The target is a transmembrane protein from Rhodothermus. Its binding site combines several helices with a short strand, offering aromatic and aliphatic side chains among numerous arginines.

Target sequence: MKTMKYRLLWCFLLLLPGNATGAESGLIQTIPVERTRIYRTKATFLYHFAQFSLWPDKAFEGAETPLRLCLLGKNPFGEALEQLKGKTVHNRPLEIRHLPAGASAQGCHIVFIGAMPTQMLQAALAQLRHQPVLTIGEGEDFLRQGGIVRLVEEGNRVHFEINVTAARRAGLQLSARLLRLARIYEEKR

The starting design was a helical minibinder of 67 residues: MKFNGIELLNVIEEDGVFNDELIEDVFDNVDEDGYIPLSDLIIEYYKELLGVEDDQEVIDYFKEEIQ

Every structure and outcome here was computed, and none was checked by experiment. Each round made one or two swaps in the parent sequence, meaning the best binder so far.

Round one swapped E to K at position 32, a loop residue that only grazed target R180. On this prediction, the swap made binding no different. Lysine stayed just as peripheral, which probably explains why reversing the charge mattered so little.

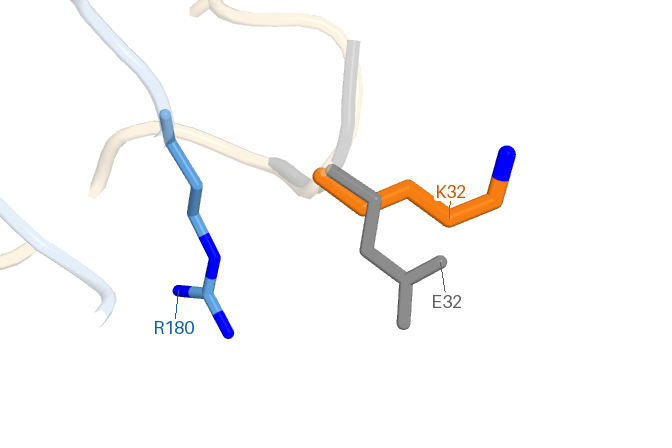
E to K at position 32 is shown near target R180, with the old side chain gray, the new one orange and the target blue. Each close-up shows one of several predicted models, with close polar atoms joined by dashes; a bond that most other predictions lack is treated as absent in the text.

Round two paired E to S at position 21 with D to K at position 28. The glutamate had no lasting target contact, while the aspartate formed a salt bridge with target R177. The complex was predicted to form more readily, and this became the parent sequence. Serine also stayed off the target, but lysine lay against target F52 and made a backbone hydrogen bond to R177. Its long carbon stem may suit that aromatic neighbor, although neither swap was tested alone.

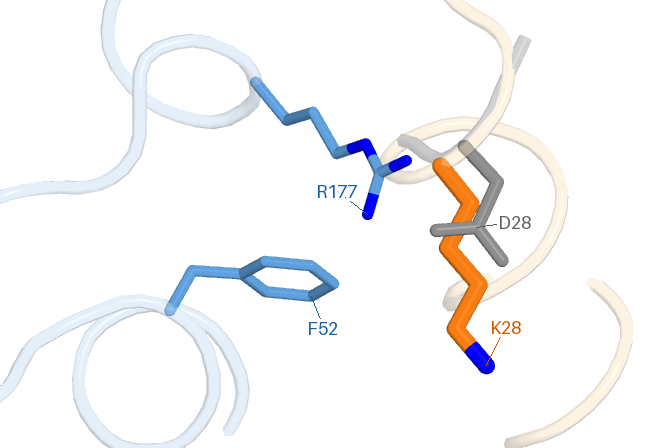
D to K at position 28 is shown with target F52 and R177.

Round three combined N to D at position 10 with I to L at position 23. The asparagine had hydrogen-bonded to the backbone of target V158, and the isoleucine rested on target T44 and H48. The model gave a far inferior binder. Aspartate gained a salt bridge to target R157 and leucine added F45, but position 10 lost its backbone bond, and binder I6 left its usual partners. Aspartate's side chain cannot donate a hydrogen bond as asparagine's can, a plausible cause, though the leucine may have contributed.

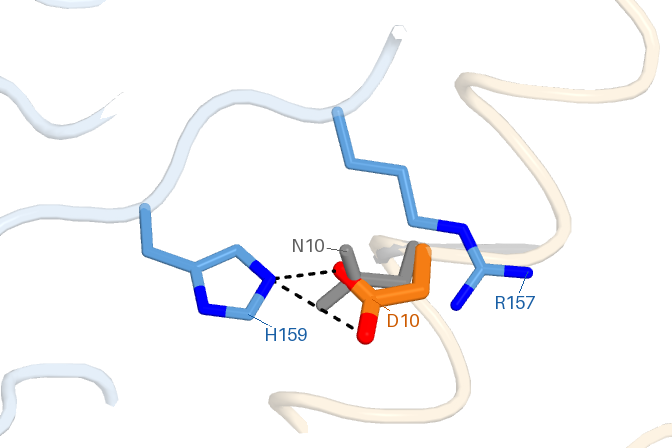
N to D at position 10 is shown with target R157 and H159, the old binder overlaid on the new pose.

Round four swapped E to D at position 7, where glutamate made a salt bridge with target R157 and a hydrogen bond to H159. The computed effect on binding was neutral. The shorter acid hardly reached either partner, suggesting that those links contributed little.

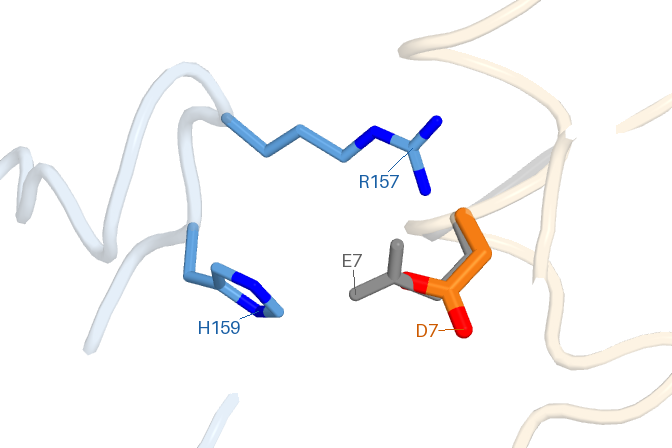
E to D at position 7 appears beside target R157 and H159.

Round five swapped E to Q at position 65, in the binder's fourth helix, whose backbone hydrogen-bonded to target R157. According to the model, binding was essentially unaffected. The bond survived, as one might expect of a main-chain contact.

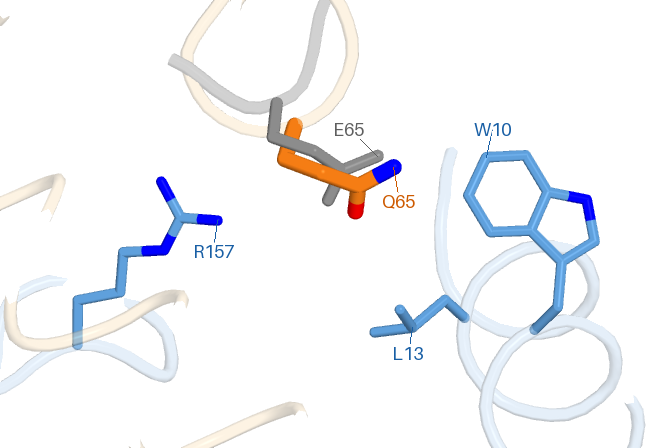
E to Q at position 65 is drawn with target W10, L13 and R157.

Round six swapped E to H at position 24, a second-helix residue that skimmed target H48, Q51 and F52. In predicted binding, the variant matched the parent sequence. Histidine settled against F52 while binder K28 lost contact with it, so one interaction may simply have replaced another.

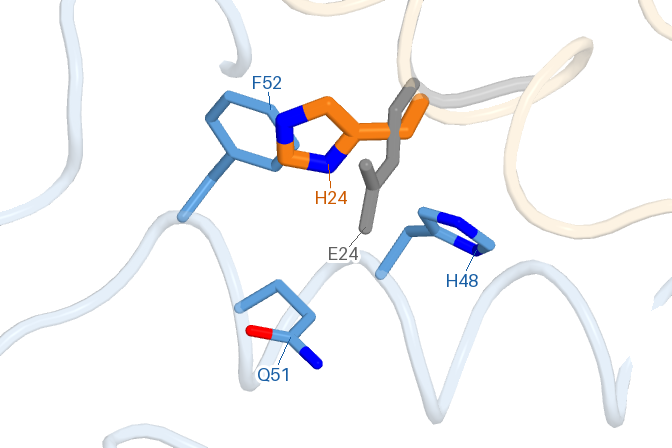
E to H at position 24 is shown with target H48, Q51 and F52.

Round seven paired L to M at position 9, which touched target F45, with V to L at position 17, which had no consistent partner. The prediction left binding about the same. Methionine kept F45 and reached target L181, while position 17 remained uninvolved. Both swaps preserved hydrophobic character, perhaps all that was needed.

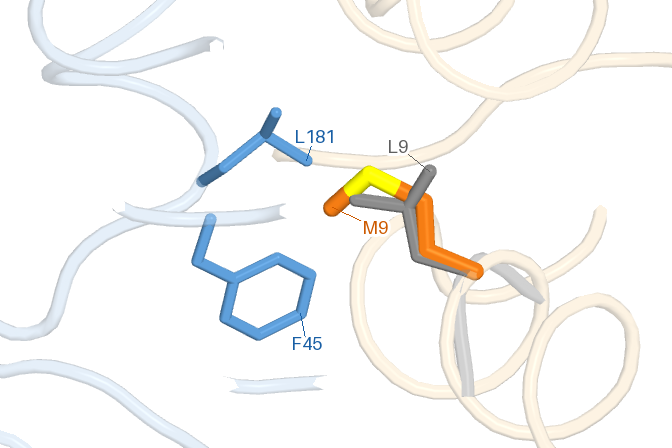
L to M at position 9 appears with target F45 and L181.

Round eight swapped N to Y at position 10, replacing the amide that lay against target R157 and V158 and bonded to the latter's backbone. The complex was expected to form far less readily. Tyrosine bonded to the backbone of target N156 instead, and the binder shifted, losing hydrogen bonds to target H159 and T44. The ring was probably too long to preserve the original fit along the strand.

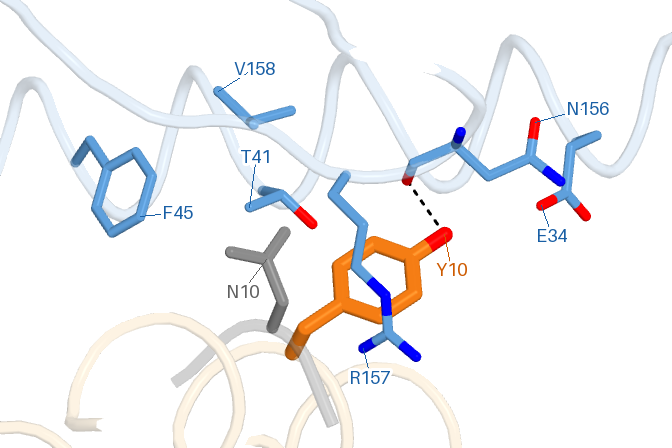
N to Y at position 10 is shown among target residues including N156, R157 and V158.

Round nine swapped K to F at position 28, where lysine touched target F52 and made a backbone bond to R177. With phenylalanine installed, the model gave an equivalent binder. The ring kept both interactions and also leaned on R177, so the positive charge appeared dispensable.

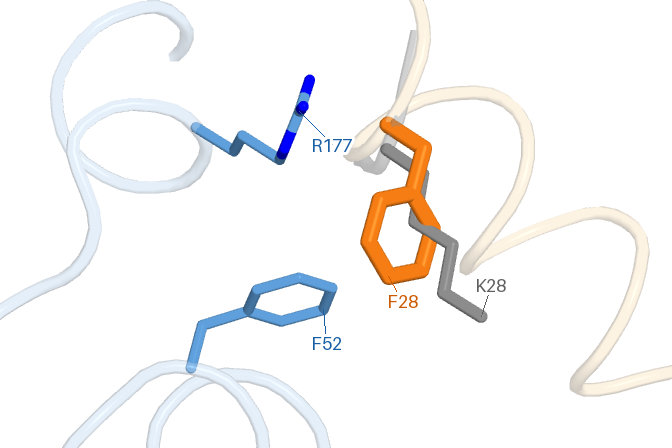
K to F at position 28 is drawn beside target F52 and R177.

Round ten combined I to T at position 6 with I to R at position 23. The first isoleucine sat against target F45, H159 and F160, the second against T44 and H48. The predicted effect was a reduction in binding. Threonine kept H159 and bonded to the backbone of target L181 but lost both phenylalanines, while arginine retained T44 and H48. Lost hydrophobic packing at position 6 is a likely cause, though the two effects cannot be separated.

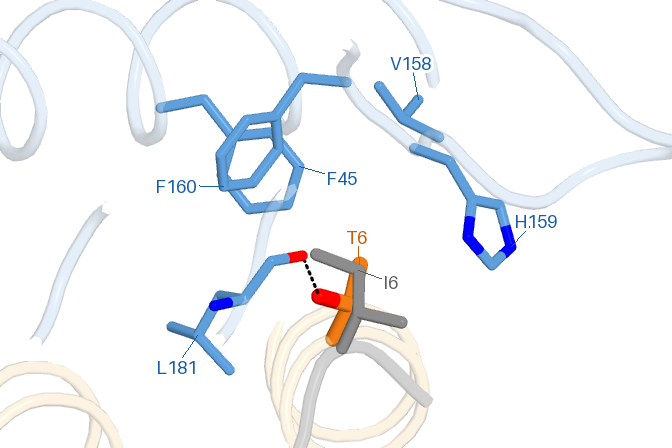
I to T at position 6 appears with target F45, V158, H159, F160 and L181.

Round eleven swapped E to F at position 13, where the first-helix glutamate touched target T41 and T44 and hydrogen-bonded to the latter. According to the model, binding increased, and the variant became the parent sequence. Phenylalanine gave up the hydrogen bond but covered both threonines and reached target F45. Their methyl groups and that ring probably make a better home for a nonpolar side chain than for a charge.

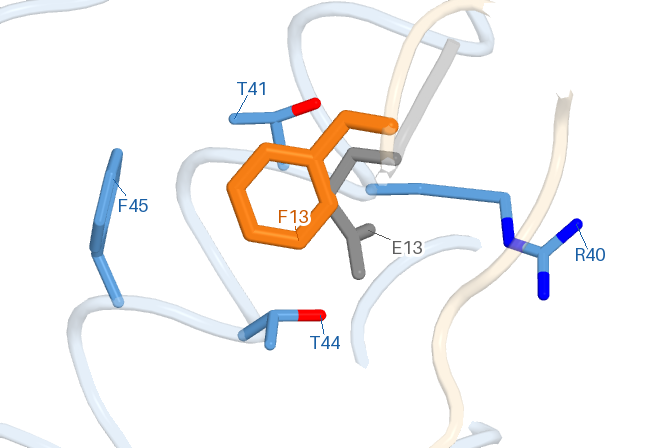
E to F at position 13 is shown with target R40, T41, T44 and F45.

Round twelve swapped F to Q at position 18, a loop residue resting on target R40 and T41. In predicted binding, the variant fell far below the parent sequence. Glutamine merely brushed target Q83, and binder I23 and F27 lost their contacts with target T44 and F45, respectively. The ring may have both anchored the loop and helped seat the second helix.

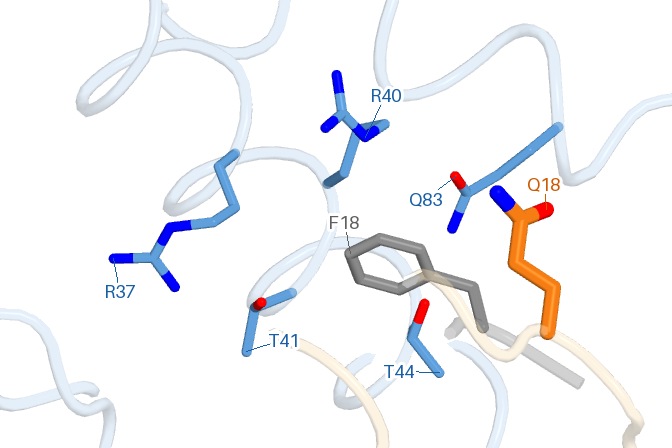
F to Q at position 18 is drawn with target R37, R40, T41, T44 and Q83.

Round thirteen paired F to S at position 18 with D to Q at position 31. The ring had covered target R40 and T41, while the aspartate scarcely reached R180. On this prediction, binding became much weaker. Serine found no regular partner, and glutamine remained marginal. The same second-helix contacts disappeared as in round twelve, pointing to the missing ring as the likelier cause.

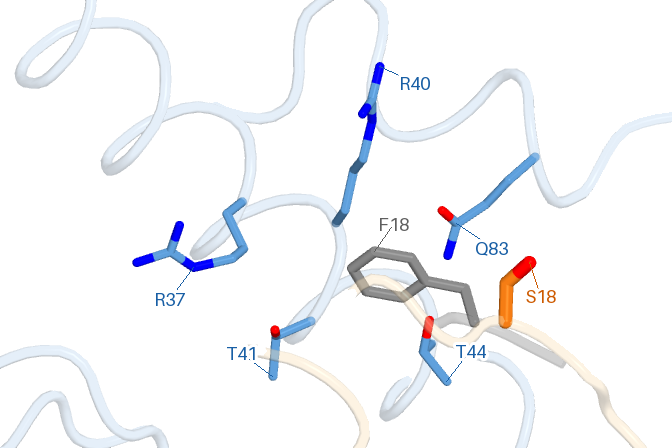
F to S at position 18 appears with target R37, R40, T41, T44 and Q83.

Round fourteen swapped E to K at position 14, where glutamate formed salt bridges with target R7 and R157. The modelled complex formed about as readily. Lysine lost both bridges and only grazed target R37. The contacts alone do not explain this tolerance, though salt bridges exposed to water often add little net stability.

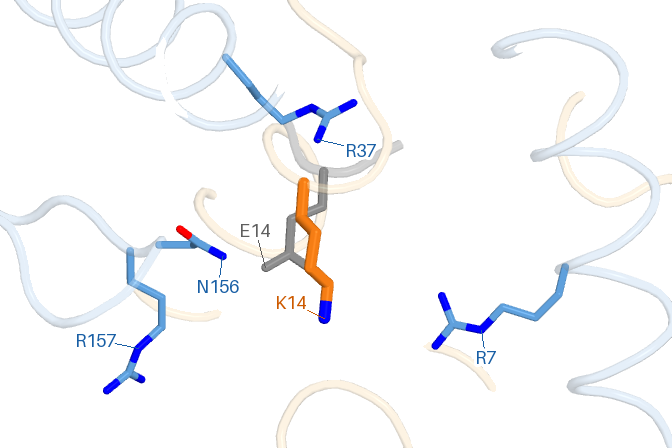
E to K at position 14 is shown with target R7, R37, N156 and R157.

Round fifteen swapped V to Y at position 30. This loop valine nestled against target R177, R180 and L181, with a backbone bond to R180. The result was predicted to be a far inferior binder. Tyrosine touched R177 and L181 and bonded to the R177 backbone, but lost R180, while binder L9 came away from target F45. The spot probably suits a compact side chain.

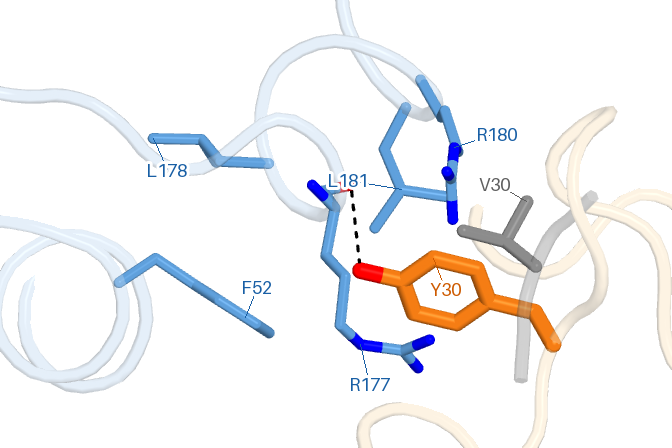
V to Y at position 30 is drawn with target F52, R177, L178, R180 and L181.

Round sixteen combined N to Q at position 10, which bonded to the target's V158 backbone, with F to Y at position 18, which lay on target R40 and T41. The computed effect was reduced binding. Glutamine preserved the backbone bond, while tyrosine kept R40 but lost T41. Either the longer amide or the added hydroxyl could have disturbed a close fit.

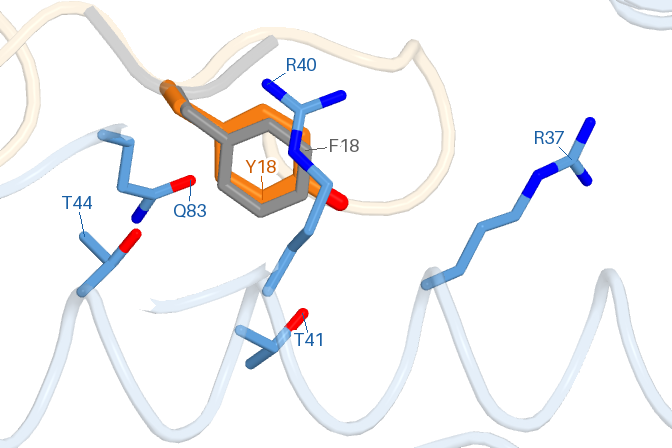
F to Y at position 18 appears beside target R37, R40, T41, T44 and Q83.

Round seventeen swapped K to L at position 28, where lysine met target F52 and made a backbone bond to R177. The model left binding essentially unaffected. Leucine kept both contacts. Since lysine, phenylalanine and leucine fared alike, some nonpolar surface near F52 seemed sufficient.

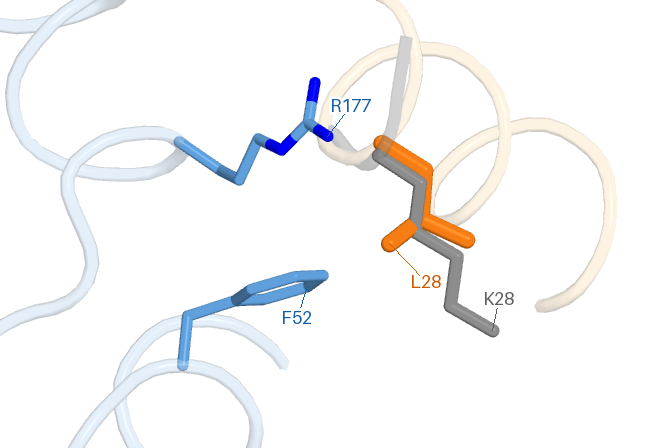
K to L at position 28 is shown with target F52 and R177.

The best design overall came from round eleven and carried E to F at position 13, E to S at position 21 and D to K at position 28. Its predicted binding was far better than the starting design's, and its interface was modelled with confidence.

Final sequence: MKFNGIELLNVIFEDGVFNDSLIEDVFKNVDEDGYIPLSDLIIEYYKELLGVEDDQEVIDYFKEEIQ

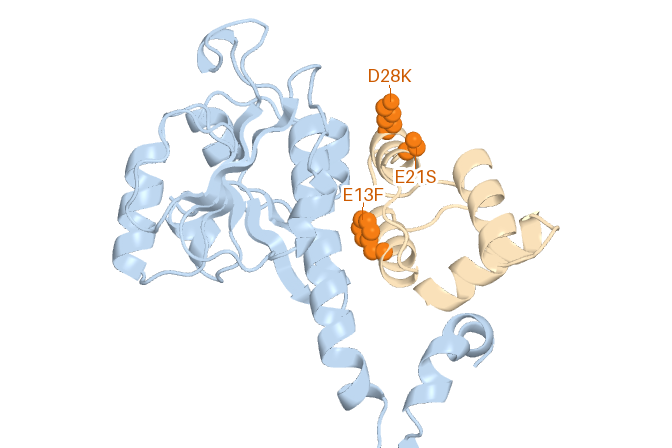
The whole final complex is shown with the target pale blue, the binder pale orange and the side chains that differ from the start as orange spheres.

For this target, the predictions favor nonpolar packing across its helices and a precise polar contact on its strand. On the binder, that means phenylalanine at position 13 over target T41, T44 and F45, another at position 18 against R40 and T41, and a compact valine at position 30 beside R180 and L181. Asparagine at position 10 supplies the bond to the target's V158 backbone, while position 28 accepts varied side chains that offer carbon surface to target F52. Binder I6 and I23 look worth keeping, although they were changed only in paired swaps, as does the extensively packed but untested F27.

The predictions argue against small or polar replacements at position 18 and bulky rings at positions 10 and 30, and probably against an acid at position 10. They also give little reason to chase the target's arginines with salt bridges, since those from binder positions 7 and 14 could each be given up with little change in modelled binding.